# Mutational analysis of a minibinder against an actinomycete dehydrogenase

The target was an NAD(P)-dependent dehydrogenase of the short-subunit alcohol dehydrogenase family from Actinomycetes, possibly a single domain: MGDGGRIISISSGVGTRTGFAGMAYYAATKSALEGLSKGAARDLAHRGITVNVIQPGFINTEMNPEDSPYAEMFLATTAIDRFGRPEETAAGVVFLASPEASYVTGAILPIDGGYGA

The starting design was a 68-residue minibinder: MYKVIAINPKGKVYRAVVPESELDDVVTKIIEEIEKLDLPPNEETLEARRAAEPFKDNLYILIKFPPQ

Computed backbone of the complex, before any changes:
Amino acid sequence: MGDGGRIISISSGVGTRTGFAGMAYYAATKSALEGLSKGAARDLAHRGITVNVIQPGFINTEMNPEDSPYAEMFLATTAIDRFGRPEETAAGVVFLASPEASYVTGAILPIDGGYGA
Amino acid sequence: MYKVIAINPKGKVYRAVVPESELDDVVTKIIEEIEKLDLPPNEETLEARRAAEPFKDNLYILIKFPPQ
């Protein structure tokens, strides 16, 4: 296998900041992913491989629609007054995958409308 | 050409080789599918997570460039 490549994991802002009761287990699994990614970034840097994590916020999807009765509770914690779209998360993945992101590794990138701020 | 390997929260592996011009669309579709399967906190998803696997809940997207 040649040098270069990208490993991009999808995590959650809950791993950095737990904003709701009853989410401890979920937050723990996401935080573990972030720790693993930082270690892998160091281990793989000599191969020209970057390892990064994206933390999406609340994404407007079929399973978590923006018009649900729970949306107001979720939006109380974000700076941008709307859910994100899958395209907005994908833009971060594509950037981290690009050759121009060659110096970005071991990073956690929130794309969360300000939730983790 | 980009070799894209995506692993969804249920452990299923998707593979594709796509030109750069298609990468954004392919990744968007992968994200859409994964966000439907990433078990957000609610009664249904918490119970499903406890029943399945304690640490298997995250998406990995592996993108490999051709050798430089």
């Amino acid at each position: 296998m040649g040098d270069g490549g990208r490993i991009i994991s999808i995590s959650s802002g809950v791993g950095t900041r737990t904003g709701f009761a009853g989410m401890a287990y979920y937050a723990a699994t996401k935080s573990a992913l972030e720790g693993l990614s930082k270690g892998a970034a160091r281990d793989l840097a000599h191969r020209g491989i970057t390892v990064n994590v994206i933390q999406p916020g609340f994404i407007n999807t079929e399973m978590n629609p923006e018009d649900s009765p729970y949306a107001e509770m979720f939006l109380a914690t974000t700076a941008i007054d709307r859910f994100g779209r899958p395209e907005e998360t994908a833009a971060g993945v594509v950037f981290l995958a690009s050759p121009e992101a060659s110096y970005v590794t071991g990073a956690i990138l929130p794309i969360d409308g300000g939730y983790g701020a | 050409m980009y070799k894209v390997i995506a692993i969804n929260p249920k452990g299923k592996v998707y593979r594709a080789v796509v030109p750069e011009s298609e990468l954004d669309d392919v990744v968007t579709k992968i994200i859409e599918e994964i966000e439907k399967l990433d078990l957000p906190p609610n009664e249904e998803t918490l119970e499903a997570r406890r029943a399945a696997e304690p640490f298997k809940d995250n998406l990995y997207i592996l993108i490999k460039f051709p050798p430089q």

The site combined a strand edge with neighbouring helices. Binder Leu59, Ile61 and Ile63, in strand 3, formed backbone hydrogen bonds with target Ile10, Ile8 and Arg6, while binder helix 1 lay against the target helix bearing Pro86, Ala90, Val93 and Val94.

All structures and binding effects were computed, not measured, and may be mistaken. Each variant was made from, and compared with, the best design so far, termed the incumbent. Residues belong to the binder unless assigned to the target.

## 1. Val27Asp and Ile61Asn

Val27, in helix 1, touched target Ala90, Val93 and Val94, and Ile61 also met target Val93. The variant was predicted to bind worse. It could not be placed reliably, probably because polar side chains suited this nonpolar patch poorly, although the two effects were not separated.

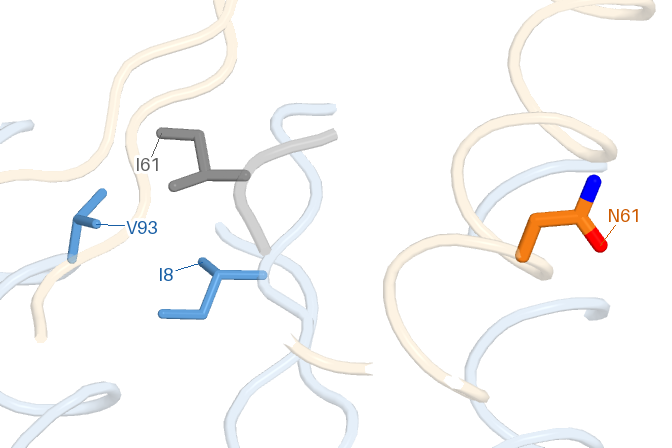
Ile61Asn overlaid on the earlier pose near target Ile8 and Val93, with the old side chain gray, the new one orange and target residues blue. Here and below, any dashes link polar atoms that lie close in one sampled model; a bond that most other predictions lack is treated as absent in the text.

## 2. Lys36Ile

Lys36, in helix 1, formed a salt bridge with target Glu62 and rested on target Met63. Predicted affinity was essentially unchanged. Isoleucine only grazed that methionine in a shifted pose, suggesting that the bridge was dispensable.

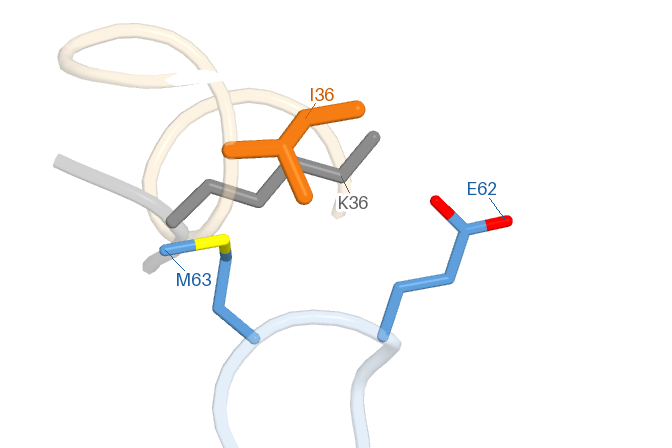
Lys36Ile beside target Glu62 and Met63.

## 3. Phe65Pro

Phe65, in the loop after strand 3, lay against target Arg6, Ala97 and Ser98. Proline was expected to enhance affinity and was carried forward. It made only light contacts, with target Gly4, Arg6, Ala97 and Pro99, but the binder moved, bringing Asn58 onto target Ile10 and Leu62 onto target Met1. A stiffer loop may have favored this seating.

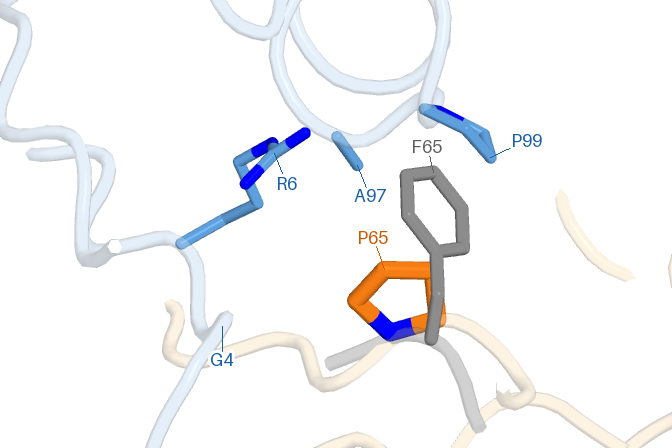
Phe65Pro near target Gly4, Arg6, Ala97 and Pro99, with the old binder overlaid on the new pose.

## 4. Leu23Pro and Arg50Met

Leu23, in helix 1, touched target Val94, whereas Arg50, in helix 2, had no lasting partner. This variant was expected to be a far weaker binder. No dependable pose emerged. Proline lacks the amide hydrogen used in helical bonding and plausibly disturbed helix 1, but neither mutation was tested alone.

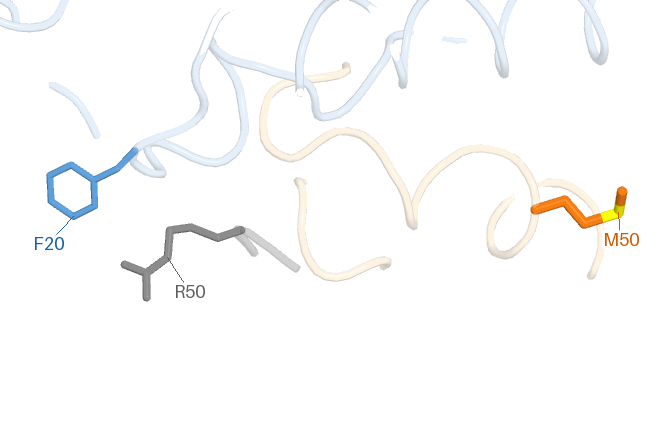
Arg50Met overlaid on the earlier pose near target Phe20.

## 5. Arg49Ala and Arg50Ile

Of these helix 2 arginines, only Arg49 brushed the target, at Tyr25. Replacing both was expected to reduce affinity. Ala49 kept that light contact and Ile50 made no persistent one, so the contacts did not explain the decline.

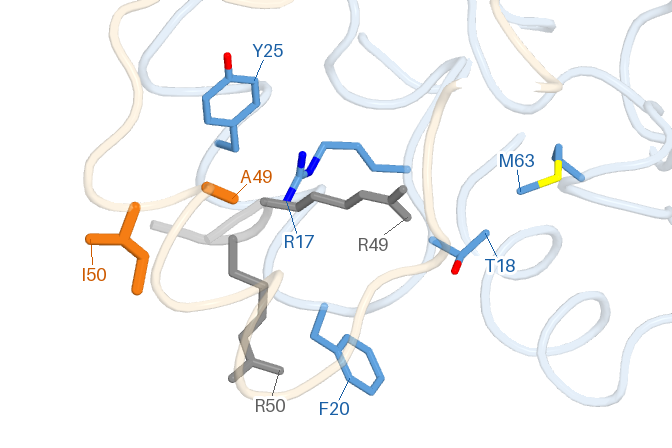
Arg49Ala and Arg50Ile with target Arg17, Thr18, Phe20, Tyr25 and Met63.

## 6. Glu35Asp

Glu35, in helix 1, skimmed target Ile59 and Met63. The variant was predicted to bind about as well as the incumbent, which was retained. The shorter acid still brushed target Met63, consistent with a peripheral role.

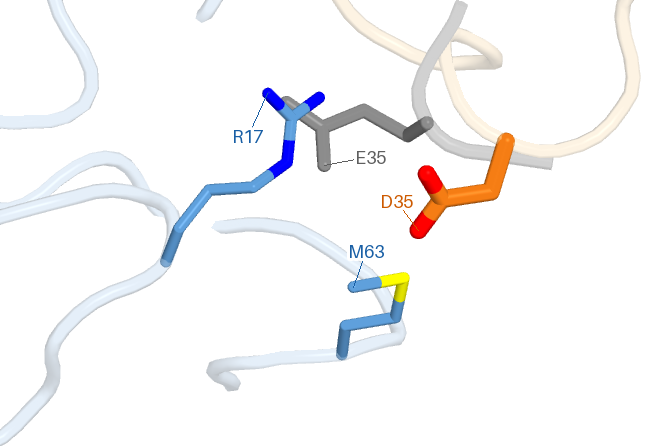
Glu35Asp near target Arg17 and Met63, with the old binder overlaid on the new pose.

## 7. Arg50Ile

Arg50, which lacked a stable target contact, was now mutated alone. The variant was predicted to bind worse. Ile50 grazed target Tyr25 and, among other rearrangements, Asn58 left target Ile10. Arginine may have helped indirectly, since it favors helices more than β-branched isoleucine does. This mutation could also account for variant 5.

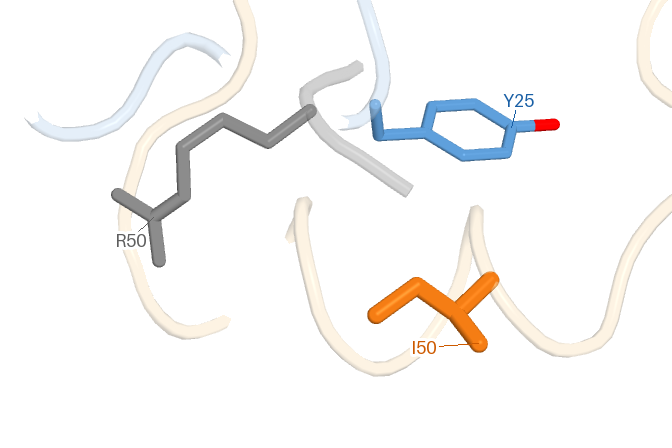
Arg50Ile near target Tyr25, with the old binder overlaid on the new pose.

## 8. Asp24Leu

Asp24, in helix 1, only just reached target Ala90 and Val94. The leucine variant was expected to be a stronger binder and became the incumbent. Leu24 settled against target Ala90, Ala91 and Val94, probably covering nonpolar surface that a carboxylate matched poorly. Elsewhere, Glu47 gained a hydrogen bond to the backbone of target Met1.

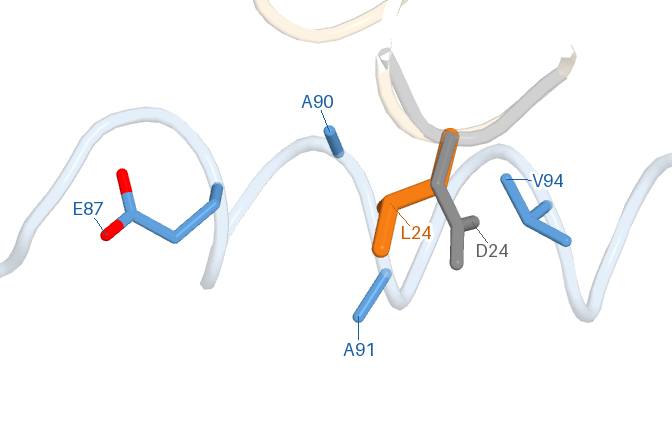
Asp24Leu with target Glu87, Ala90, Ala91 and Val94.

## 9. Glu32Tyr

Glu32, in helix 1, rested on target Pro86, close to the like charge of target Glu87. Tyrosine was expected to reduce affinity. It removed the charge pairing and touched target Thr61, Glu62 and Pro86, so the contacts offered no clear reason for the loss.

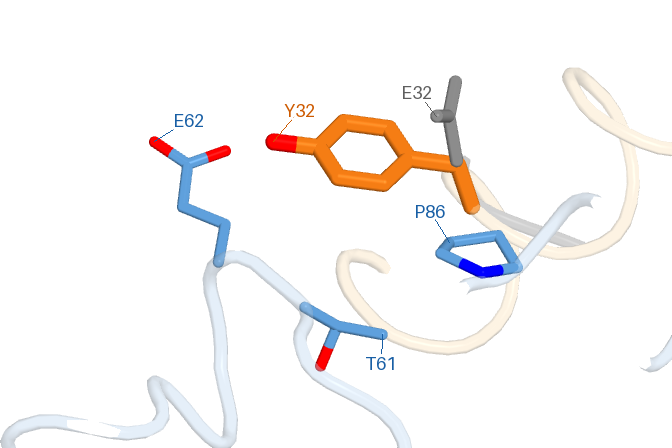
Glu32Tyr with target Thr61, Glu62 and Pro86.

## 10. Leu62Tyr

Leu62, in strand 3, contacted target Met1. With tyrosine the design was predicted to bind better, and the mutation was kept. The ring reached target Gly5 and Ile7 as well as Met1. Its broad face and preference for strands may both have supported the pairing.

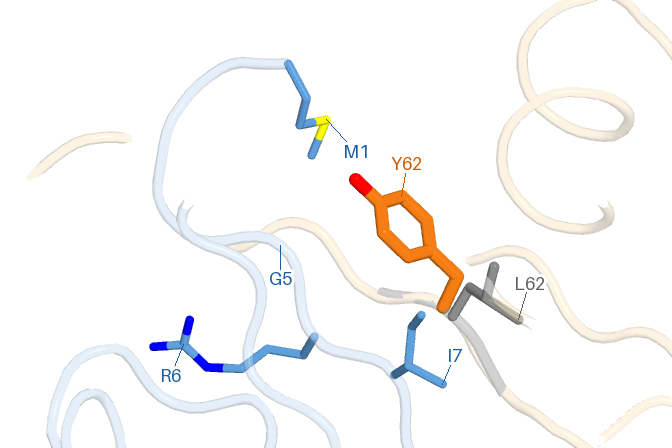
Leu62Tyr with target Met1, Gly5, Arg6 and Ile7.

## 11. Phe55Val

Phe55, in the loop after helix 2, sat among target Ile7, Ser9, Leu36, Ala40, Val51 and Val53. The mutation was expected to reduce affinity sharply. Valine held no lasting contact and the pose shifted, presumably because it was too short to fill this largely hydrophobic pocket.

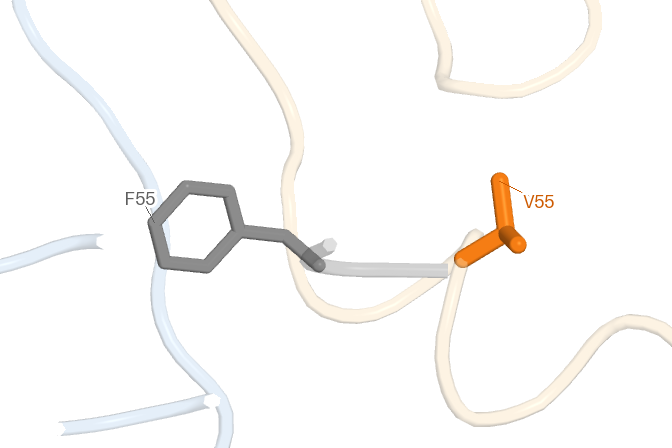
Phe55Val, with the old binder overlaid on the new pose and no target residue near enough to draw.

## 12. Gln68Ser

The C-terminal Gln68 leaned on target Pro99. No appreciable change in affinity was predicted, and the incumbent stood. Serine gave up the contact, which apparently contributed little.

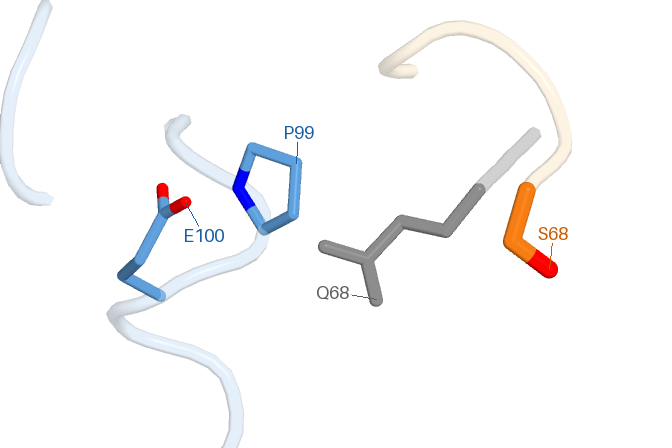
Gln68Ser near target Pro99 and Glu100.

## 13. Ala48Ile and Ala51Leu

In helix 2, Ala48 had no regular partner, while Ala51 lightly touched target Ile7, Leu44 and Arg47. Together the mutations were expected to enhance affinity, and both were adopted. Leu51 pressed against target Leu44, whereas Ile48 remained unengaged. Added hydrophobic packing was a plausible cause, though neither mutation could be credited individually.

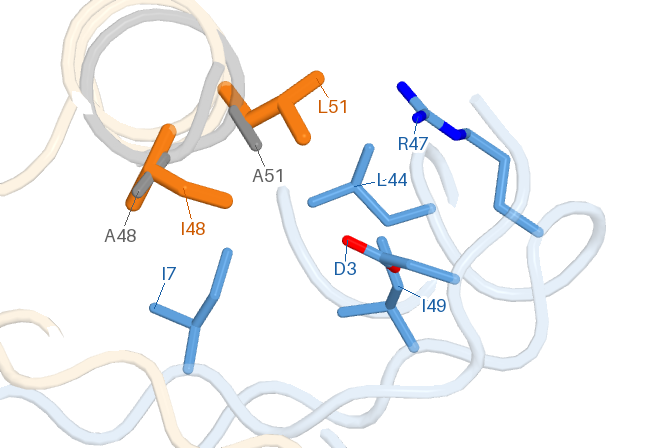
Ala51Leu and Ala48Ile with target Asp3, Ile7, Leu44, Arg47 and Ile49.

## 14. Val27Ala

Val27 lay against target Ala90 and Val93. The alanine variant was expected to be a weaker binder. Both contacts persisted, but a lone methyl group probably filled the space between the helices less completely.

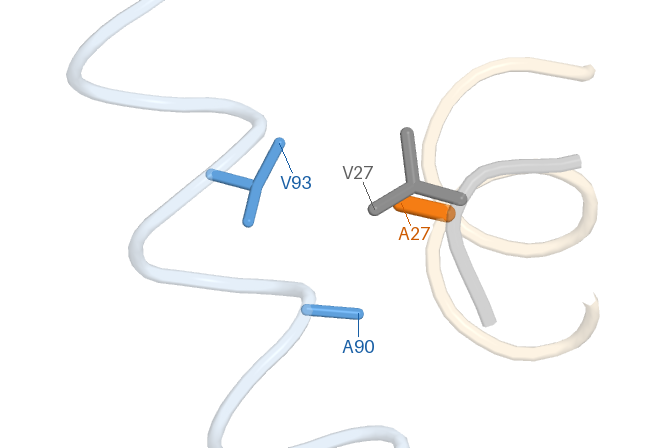
Val27Ala against target Ala90 and Val93.

## 15. Pro54Gly

Pro54, the loop neighbour of Phe55, made glancing contact with target Leu36. With glycine, the design was predicted to bind worse. That contact disappeared, as did the one between Ala52 and target Ile7, perhaps because a more flexible backbone held the loop less firmly.

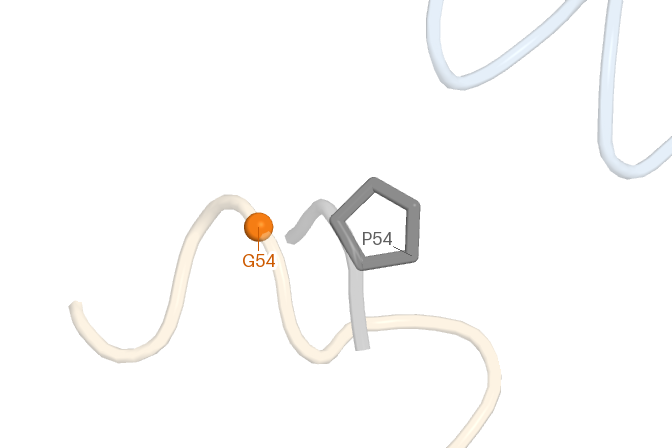
Pro54Gly, with the old binder overlaid on the new pose and no target residue within drawing range.

## 16. Tyr62Leu

Tyr62 by now rested on target Gly5. Restoring leucine was expected to reduce affinity greatly. Leu62 returned to target Met1, while Glu47, Ala52 and Phe55 lost contacts with target Arg47, Ile7 and Ser9, respectively. The result agreed with variant 10 and suggested that tyrosine helped to seat the surrounding interface.

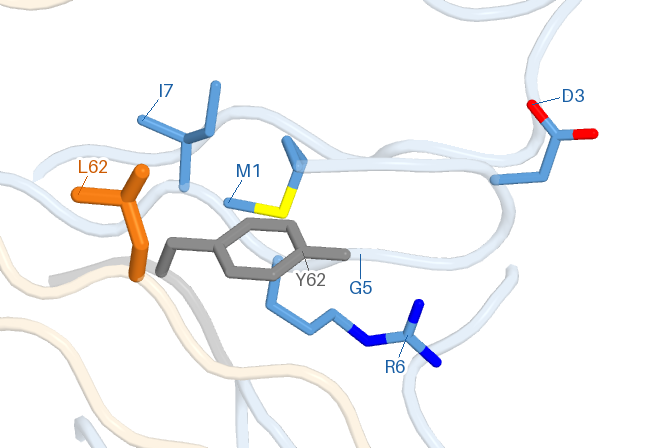
Tyr62Leu with target Met1, Asp3, Gly5, Arg6 and Ile7.

## 17. Glu47Ser and Tyr62Leu

Glu47, in helix 2, touched target Met1 and formed a salt bridge with target Arg47; Tyr62 covered target Gly5. The double mutant was predicted to bind far worse. Ser47 found no steady partner, and Leu62 again met target Met1. Because Tyr62Leu alone had a large effect, the value of the bridge remained unresolved.

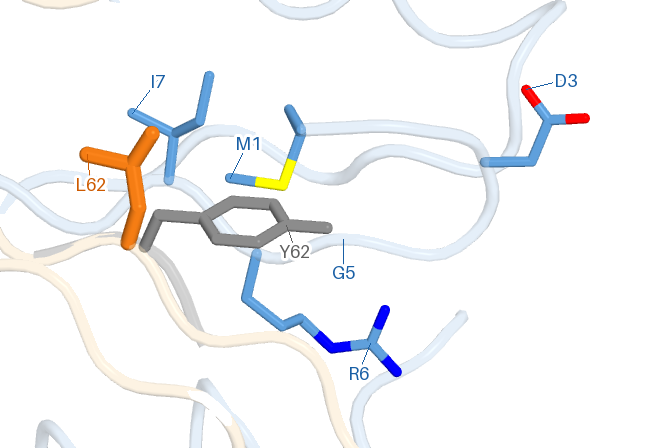
Tyr62Leu in the double mutant, with target Met1, Asp3, Gly5, Arg6 and Ile7.

## 18. Leu24Ile and Ile48Asn

Leu24 covered target Ala90, Ala91 and Val94, while Ile48 had no consistent target contact. The result was expected to be a much weaker binder. Ile24 kept the same partners and Asn48 gained none, yet the pose moved and the Glu47 salt bridge was lost. Both replacements favor helices less than their predecessors and may have altered the binder's own packing, but their contributions could not be distinguished.

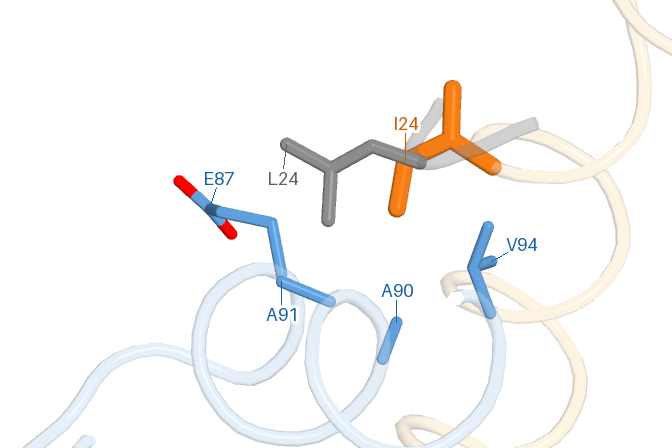
Leu24Ile with target Glu87, Ala90, Ala91 and Val94.

## Final design and interface preferences

Variant 13 was the best overall and was predicted to bind far better than the start. It combined Asp24Leu, Ala48Ile, Ala51Leu, Leu62Tyr and Phe65Pro: MYKVIAINPKGKVYRAVVPESELLDVVTKIIEEIEKLDLPPNEETLEIRRLAEPFKDNLYIYIKPPPQ

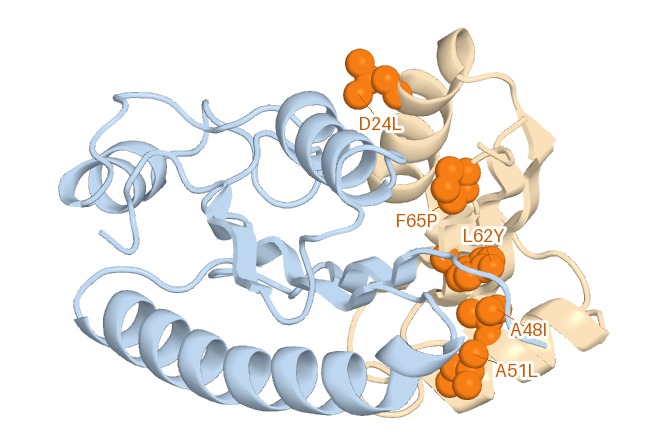
The final complex, with the target pale blue, the binder pale orange and side chains that differ from the start as orange spheres.

The predictions favored a binder that paired residues 59, 61 and 63 with the target's strand edge and flanked this pairing with hydrophobic packing. On one side, Leu24 and Val27 covered the target helix around Ala90. On the other, the large aromatic Phe55 filled the pocket by target Leu36 and Ala40, and Leu51, introduced together with Ile48, met target Leu44. Tyrosine was preferred at position 62, proline at 54 and 65, and arginine at 50 despite its lack of steady contact.

The mutations tried at positions 35, 36 and 68 mattered little. The predictions disfavored smaller side chains at 27, 55 and 62, aspartate at 24, tyrosine at 32 and glycine at 54. On the less direct evidence of paired mutations, they also argued against polar residues facing target Val93 and against replacements likely to destabilize the binder's helices.